# Substitutions in a nanobody against a Flavobacteriaceae DUF2442 domain-containing protein

The starting design is a nanobody (VHH): EVQLLESGGGLVQPGGSLRLSCAASGFTFLRHFMSWVRQAPGKGPEWVSAIYQFGDPTDYADSVKGRFTISRDNSKNTLYLQMNSLRAEDTAVYYCAKGGFSTLESITYRGQGTLVTVSS

Its target is a DUF2442 domain-containing protein from Flavobacteriaceae, possibly one domain of it: MNTVVDSNIKINKVFFRDEKVFFDLEDGREIGAPLKWYPKLLNASEKERLNFSISPSGYGVHWKELDEDLSAYGMLHYNQELNTQSR

In silico complex, binder last:
């Protein structure tokens, strides 16, 4: 039983608007989070932000040049302590 | 520097089980997707499984679904692959990888690998 968010929902598109990163999900929902939660994305150029790969199953996004990973599940379960302990 | 050290490989009969481990250091393990990739002798690499930062979701190649289970222990910076019902075609060097779940080309860090041989 999935008691939280459907962690297997696929990401169709990734885009950036108004200092936020957004995912278009396969079920039609749009979710977003502030870029300030992800300093590597916040401080990246537009070219670097757009240089990502979506996983074969569609569940996650990887920015190779930024060494950053994000999923729909991770975006919705953001933990500020993880961000403050990142190096 | 990123370091990934695999262990747990060996020789096993068809139908057998093995559990692979990967010790990670040099990066903030809990913030990254992790994956297993394998390469059979004389063949190209094959993505096997991936696991997201919180241990969920997990994802598997069709060839291993139902037989392999990926897991991680973020408190120990360790990635695992439980392999059950092993077959001869599972024979390969298995690599722990940081990222790489979308394509093999996105893997920038992988270990030296651990050999799994499934033979009667």
């Amino acid at each position: 039983m999935n008691t939280v968010v459907d962690s297997n929902i696929k990401i169709n598109k990734v885009f950036f608007r108004d200092e936020k990163v957004f995912f278009d999900l396969e079920d039609g929902r749009e979710i977003g989070a502030p870029l300030k939660w992800y300093p590597k994305l916040l401080n990246a150029s537009e070219k670097e932000r757009l240089n990502f790969s979506i996983s074969p199953s569609g569940y996650g996004v990887h920015w190779k040049e930024l060494d950053e990973d994000l999923s729909a599940y991770g975006m919705l379960h953001y933990n500020q302590e993880l961000n403050t302990q990142s190096r | 520097e990123v370091q990934l050290l695999e262990s747990g490989g060996g020789l096993v009969q068809p139908g057998g089980s093995l559990r692979l481990s990967c010790a990670a250091s040099g990066f903030t393990f809990l913030r990254h997707f992790m994956s297993w990739v394998r390469q059979a002798p004389g063949k190209g690499p094959e993505w096997v499984s991936a696991i997201y930062q919180f241990g969920d979701p997990t994802d598997y190649a069709d060839s291993v679904k139902g037989r392999f289970t990926i897991s991680r222990d973020n408190s120990k910076n360790t990635l695992y692959l439980q392999m059950n019902s092993l077959r001869a075609e599972d024979t390969a060097v298995y690599y722990c990888a940081k990222g790489g779940f979308s394509t093999l080309e996105s893997i920038t860090y992988r270990g030296q690998g651990t050999l799994v041989t499934v033979s009667s």

All structures and binding outcomes here are computer predictions, not measurements. Numbering is sequential along each chain rather than by an antibody scheme.

All three binder loops meet the target. In CDR1, Phe33 lies against target Gly60, Asp69 and Leu70, and His32 against target Asp67. In CDR2, Tyr52, Gln53 and Asp56 hydrogen-bond to the target's Ser55, Asp69 backbone and Ser7, respectively, while Phe54 rests on helical target residues Tyr73, Gly74 and Leu82. In CDR3, Lys98 forms a salt bridge with target Asp67, and Phe101 covers target Ser55 and Gly60. Each mutant is built from and compared with the incumbent, the best design so far.

Mutant 1. D56G, in CDR2, is predicted to be strongly advantageous and becomes the incumbent. The hydrogen bond to target Ser7 disappears, along with some CDR3 contacts, but binder Gln53 gains packing against target Leu70 and a hydrogen bond to the target's Ser71 backbone. Glycine's flexibility may let the loop settle better against that strand.

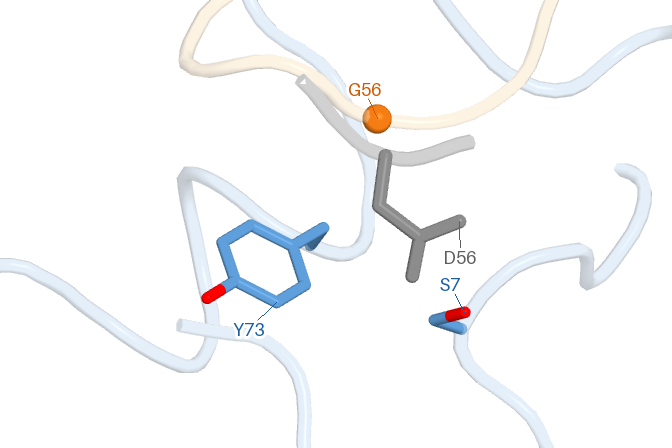
D56G near target Ser7 and Tyr73, with the old side chain in gray, the new residue in orange and the target's residues in blue. Throughout, dashed lines are the polar contacts of just the one model drawn; only those that persist from model to model count as bonds in the text.

Mutant 2. T28R with L30V, both in CDR1, is predicted to be tolerated, with no real change, so the incumbent stays. Thr28 has no lasting contact, whereas Arg28 hydrogen-bonds to the target backbone at Glu81 and Leu82. Val30 meets target Leu82 where Leu30 grazes target Gln85. The added contacts bring no evident benefit.

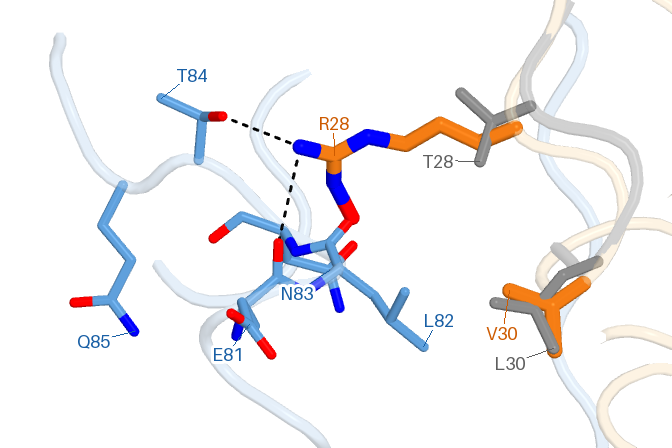
T28R and L30V beside the target stretch from Glu81 to Gln85.

Mutant 3. The CDR2 substitution Q53G is predicted to be severely damaging and is dropped. Gln53 hydrogen-bonds to the target backbone at Asp69 and Ser71 and to the Ser71 side chain, and lies against target Leu70. Glycine keeps none of this, and the binder shifts. The glutamine amide, both donor and acceptor, probably anchors the loop to this strand.

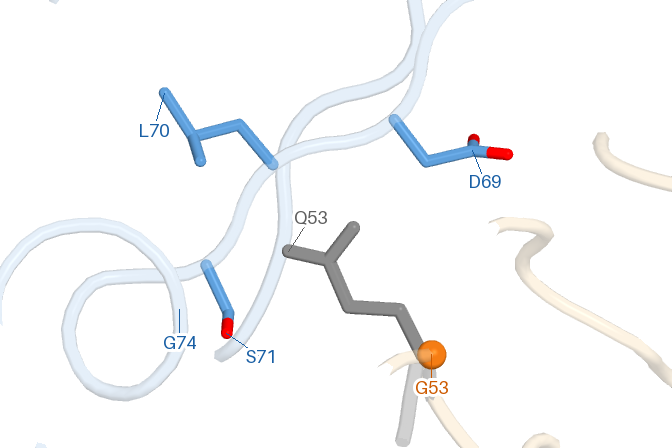
Q53G with target Asp69, Leu70, Ser71 and Gly74.

Mutant 4. H32Y, in CDR1, is predicted to be highly damaging, and the incumbent stands. His32 touches target Asp67 and hydrogen-bonds to target Asp69; Tyr32 instead reaches target Ser86 in an altered pose. The larger ring may not fit beside the two aspartates.

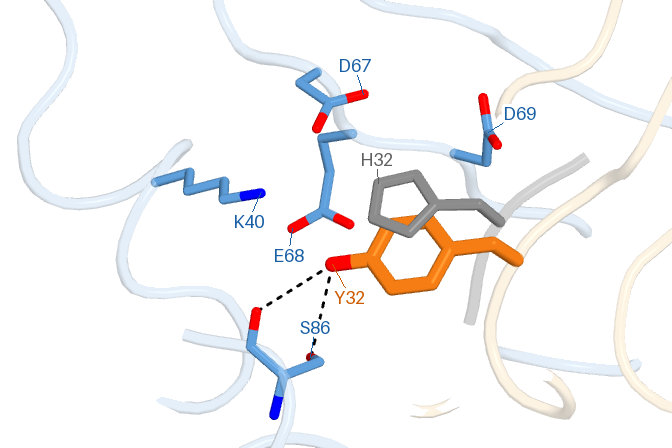
H32Y among target Lys40, Asp67, Glu68, Asp69 and Ser86.

Mutant 5. For L30H, in CDR1, the prediction is damaging, so leucine stays. His30 sits against target Gln85, which Leu30 only brushes, while binder Gln53 loses its packing with target Ser71. That disturbance may outweigh the closer local contact.

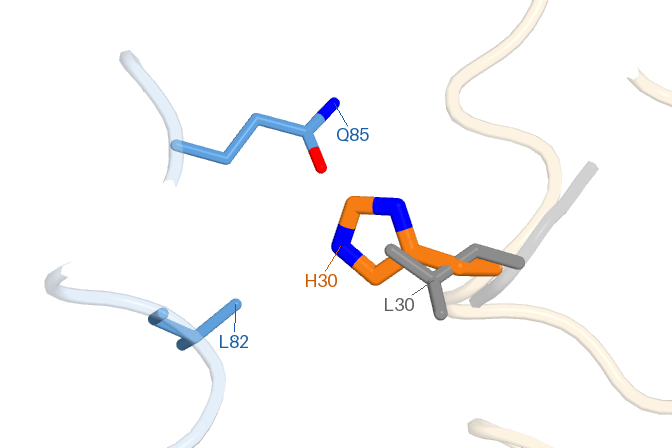
L30H near target Leu82 and Gln85.

Mutant 6. Together, F101W and E105L in CDR3 are predicted to be tolerated but neutral, and the incumbent is retained. Phe101 contacts target Ser55 and Pro56. The larger Trp101 also reaches target Ile54, Val61 and His62 and hydrogen-bonds to target Ser53, while Leu105 loses the contact Glu105 has with target His62. A gain and a loss may cancel, though the pair cannot establish this.

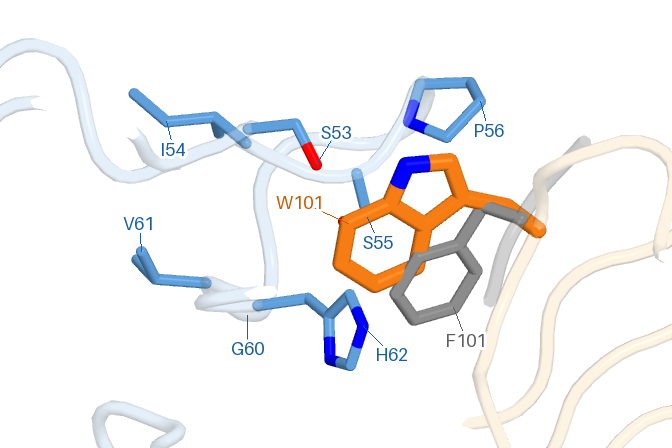
F101W against target Ser53 to Pro56 and Gly60 to His62.

Mutant 7. Y52S in CDR2 with F101G in CDR3 is predicted to be severely damaging and is discarded. Ser52 gives up tyrosine's hydrogen bond to target Ser55 and its packing with target Ser55, Tyr59 and Gly60. Gly101 no longer covers target Ser55 and Pro56, and the binder moves. Stripping both rings from one target loop probably explains the result, though their shares are unknown.

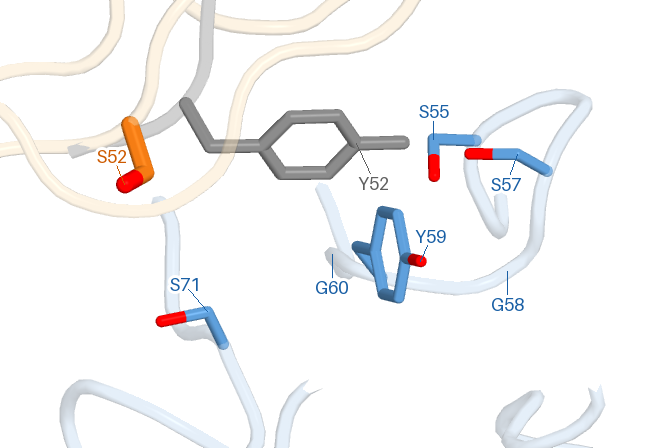
Y52S with target Ser55, Tyr59, Gly60 and Ser71.

Mutant 8. Combining F33V in CDR1 with Y109G in CDR3 is predicted to be highly damaging, and neither is kept. Phe33 spans target Gly60, Val61 and Asp69 to Ser71, whereas Val33 reaches only Asp69. Gly109 loses a faint contact with target Asp67. The pose changes and binder His32 leaves both target aspartates. Position 33 looks the likelier cause, but is not isolated.

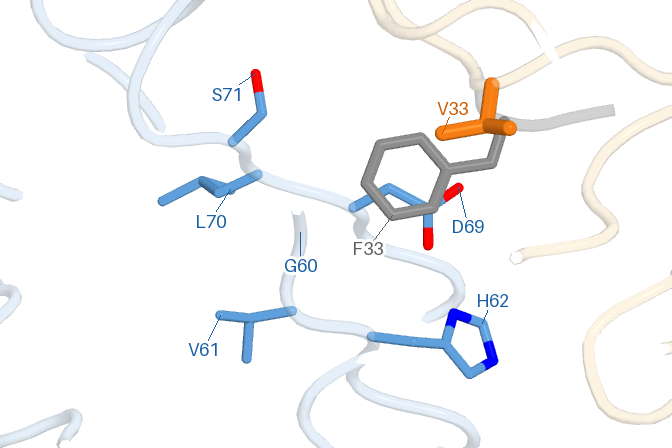
F33V facing target Gly60 to His62 and Asp69 to Ser71.

Mutant 9. R31Q in CDR1 and P57A in CDR2 are predicted to be tolerated, about level with the incumbent, which remains. Gln31 trades a salt bridge with target Glu68 for hydrogen bonds to the target's Asn83 and Asn79 backbone. Ala57 only skims target Tyr59, where proline packs. As the binder shifts, its His32 loses contacts and its Tyr52 gains hydrogen bonds, which may balance out.

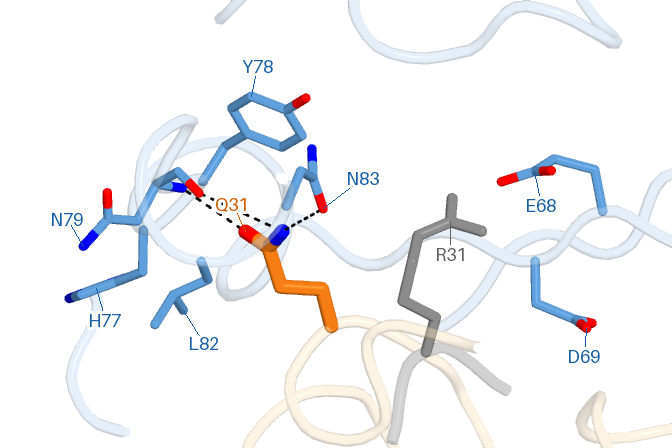
R31Q with target Glu68, Asn79, Leu82 and Asn83.

Mutant 10. H32N is predicted to be damaging and is set aside. Asn32 holds neither target Asp67 nor Asp69, and its CDR1 neighbours loosen: Arg31 loses its salt bridge and Phe33 its backbone hydrogen bond. Taken with H32Y, this suggests that the site needs histidine's particular size and bonding geometry.

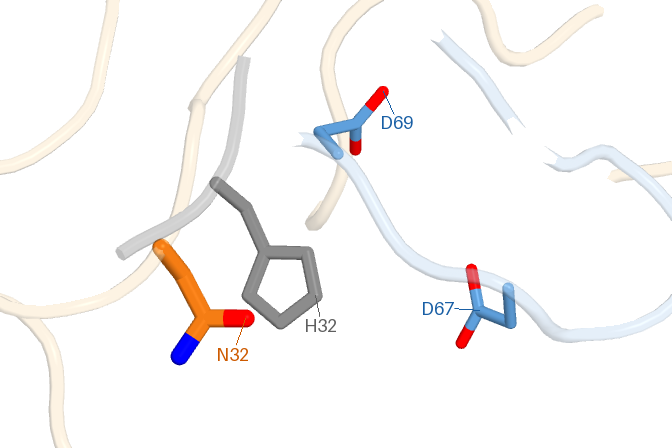
H32N beside target Asp67 and Asp69.

Mutant 11. G55S in CDR2 with F101W in CDR3 is predicted to be advantageous, and both enter the incumbent. Binder Ser55 meets target Tyr73, where glycine makes no stable contact, and Trp101 covers target Ser55 and Pro56 as phenylalanine does. Binder Arg31 swaps target Glu68 for a hydrogen bond and packing with target Tyr78. The new helix contacts may help, but neither substitution is tested alone.

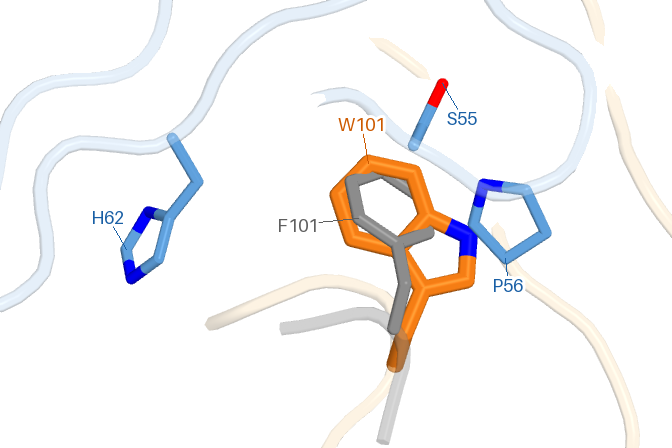
F101W with target Ser55, Pro56 and His62.

Mutant 12. The pair F33S and Q53L is predicted to be damaging, leaving the incumbent in place. Ser33 keeps its backbone hydrogen bond to target Asp69 but none of the ring's packing. Leu53 still lies along target Asp69 to Ser71, yet its side chain cannot hydrogen-bond. Either loss could loosen the hold on this strand.

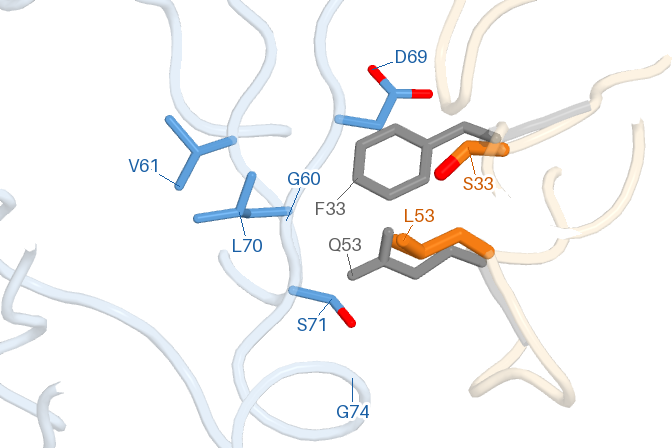
Q53L and F33S near target Gly60, Val61 and Asp69 to Ser71.

Mutant 13. S55M with W101N is predicted to be severely damaging and goes no further. In the incumbent, binder Ser55 touches target Tyr73, and Trp101 covers target Ser55 and Pro56. The mutant cannot be placed reliably on the target, so there are no new contacts to explain the result.

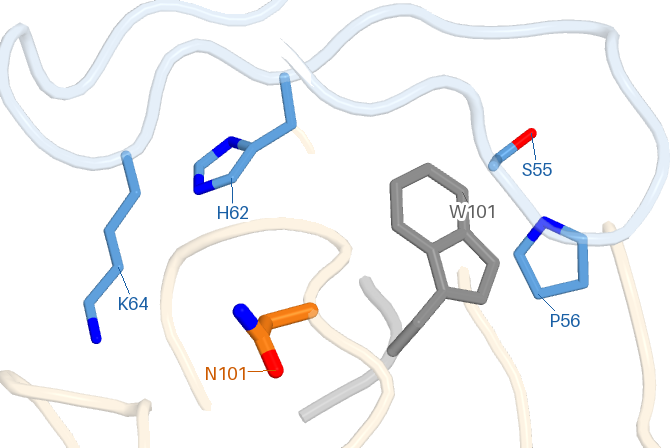
W101N with target Ser55, Pro56, His62 and Lys64.

Mutant 14. F33H in CDR1 and I107N in CDR3 are predicted to be advantageous together and are carried forward. His33 replaces much of phenylalanine's packing with hydrogen bonds to the target backbone at Val61 and Leu70, keeping the link to target Asp69. Asn107 grazes target Lys64, where isoleucine has no lasting contact, and binder Trp101 spreads onto target Gly60, Val61 and His62. A polar ring plausibly suits the available backbone groups, although Asn107 may contribute.

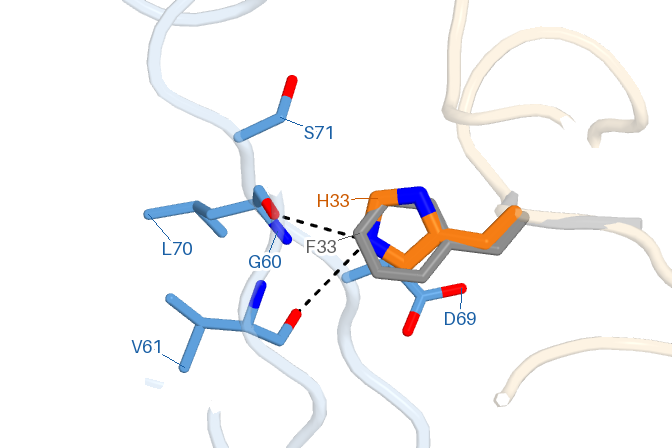
F33H facing target Gly60, Val61, Asp69, Leu70 and Ser71.

Mutant 15. L30I is predicted to be damaging, so CDR1 keeps its leucine. Both isomers rest against target Gln85, and the contacts do not explain the difference.

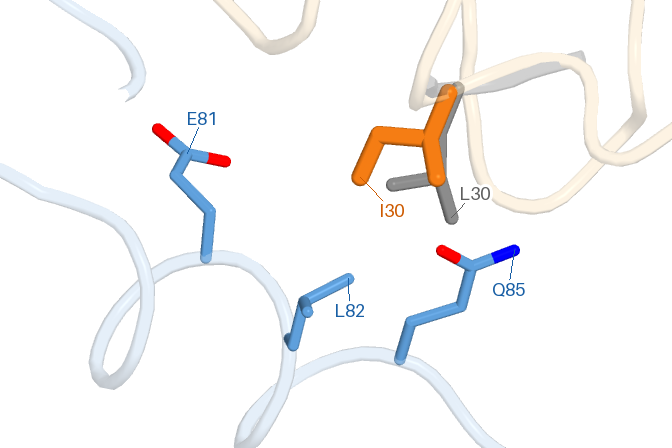
L30I near target Glu81, Leu82 and Gln85.

Mutant 16. With H33N and Q53Y, the predicted effect is highly damaging, and the incumbent holds. Asn33 bonds to target Asp69 but lacks histidine's bonds to the target backbone at Val61 and Leu70. Tyr53 lies against target Asp69, Leu70 and Gly74 without glutamine's hydrogen bonds. The binder shifts and its Arg31 leaves target Tyr78. Losing both sets of backbone bonds is a likely cause.

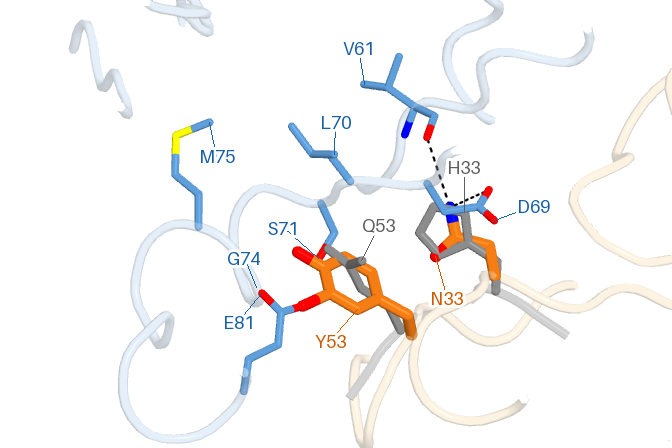
Q53Y and H33N with target Val61, Asp69, Leu70, Ser71 and Gly74.

The best of the series is mutant 14, which carries F33H, G55S, D56G, F101W and I107N and is predicted to bind far better than the start, with a confidently modelled interface.

Final sequence: EVQLLESGGGLVQPGGSLRLSCAASGFTFLRHHMSWVRQAPGKGPEWVSAIYQFSGPTDYADSVKGRFTISRDNSKNTLYLQMNSLRAEDTAVYYCAKGGWSTLESNTYRGQGTLVTVSS

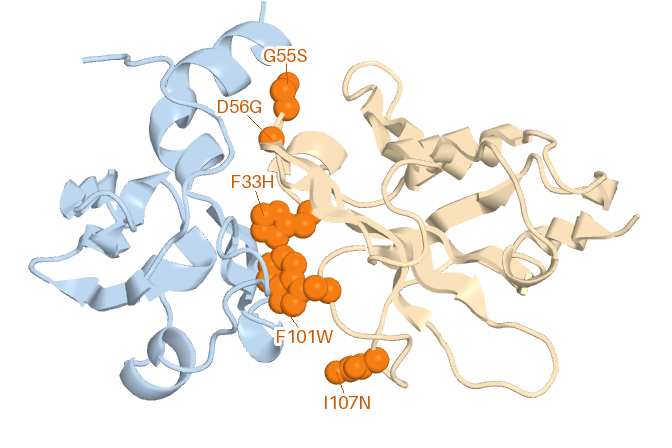
The whole final complex, with the target in pale blue, the binder in pale orange and the side chains that differ from the start as orange spheres.

The predictions favor a binder that hydrogen-bonds to the target strands around Val61 and Asp67 to Ser71. Binder Gln53 supplies an amide for the backbone, and His32 a compact polar ring beside the aspartates; single substitutions support both. His33 adds further backbone bonds, though its support comes from paired substitutions. Around this core, the favored design lays aromatic Tyr52 and Trp101 over the target's Ser55 loop, rests Phe54 on target Tyr73, and pairs Lys98 with target Asp67.

In CDR2, glycine in place of Asp56 gives the clearest single predicted gain, and a small serine at binder position 55 fits beside target Tyr73 and Glu81. Binder positions 28, 31, 57 and 105 accept the paired changes tried. The predictions disfavor tyrosine or asparagine at binder position 32, histidine or isoleucine at 30, and every variant that loses the amide at 53, the ring at 33 or the aromatic side chain at 101.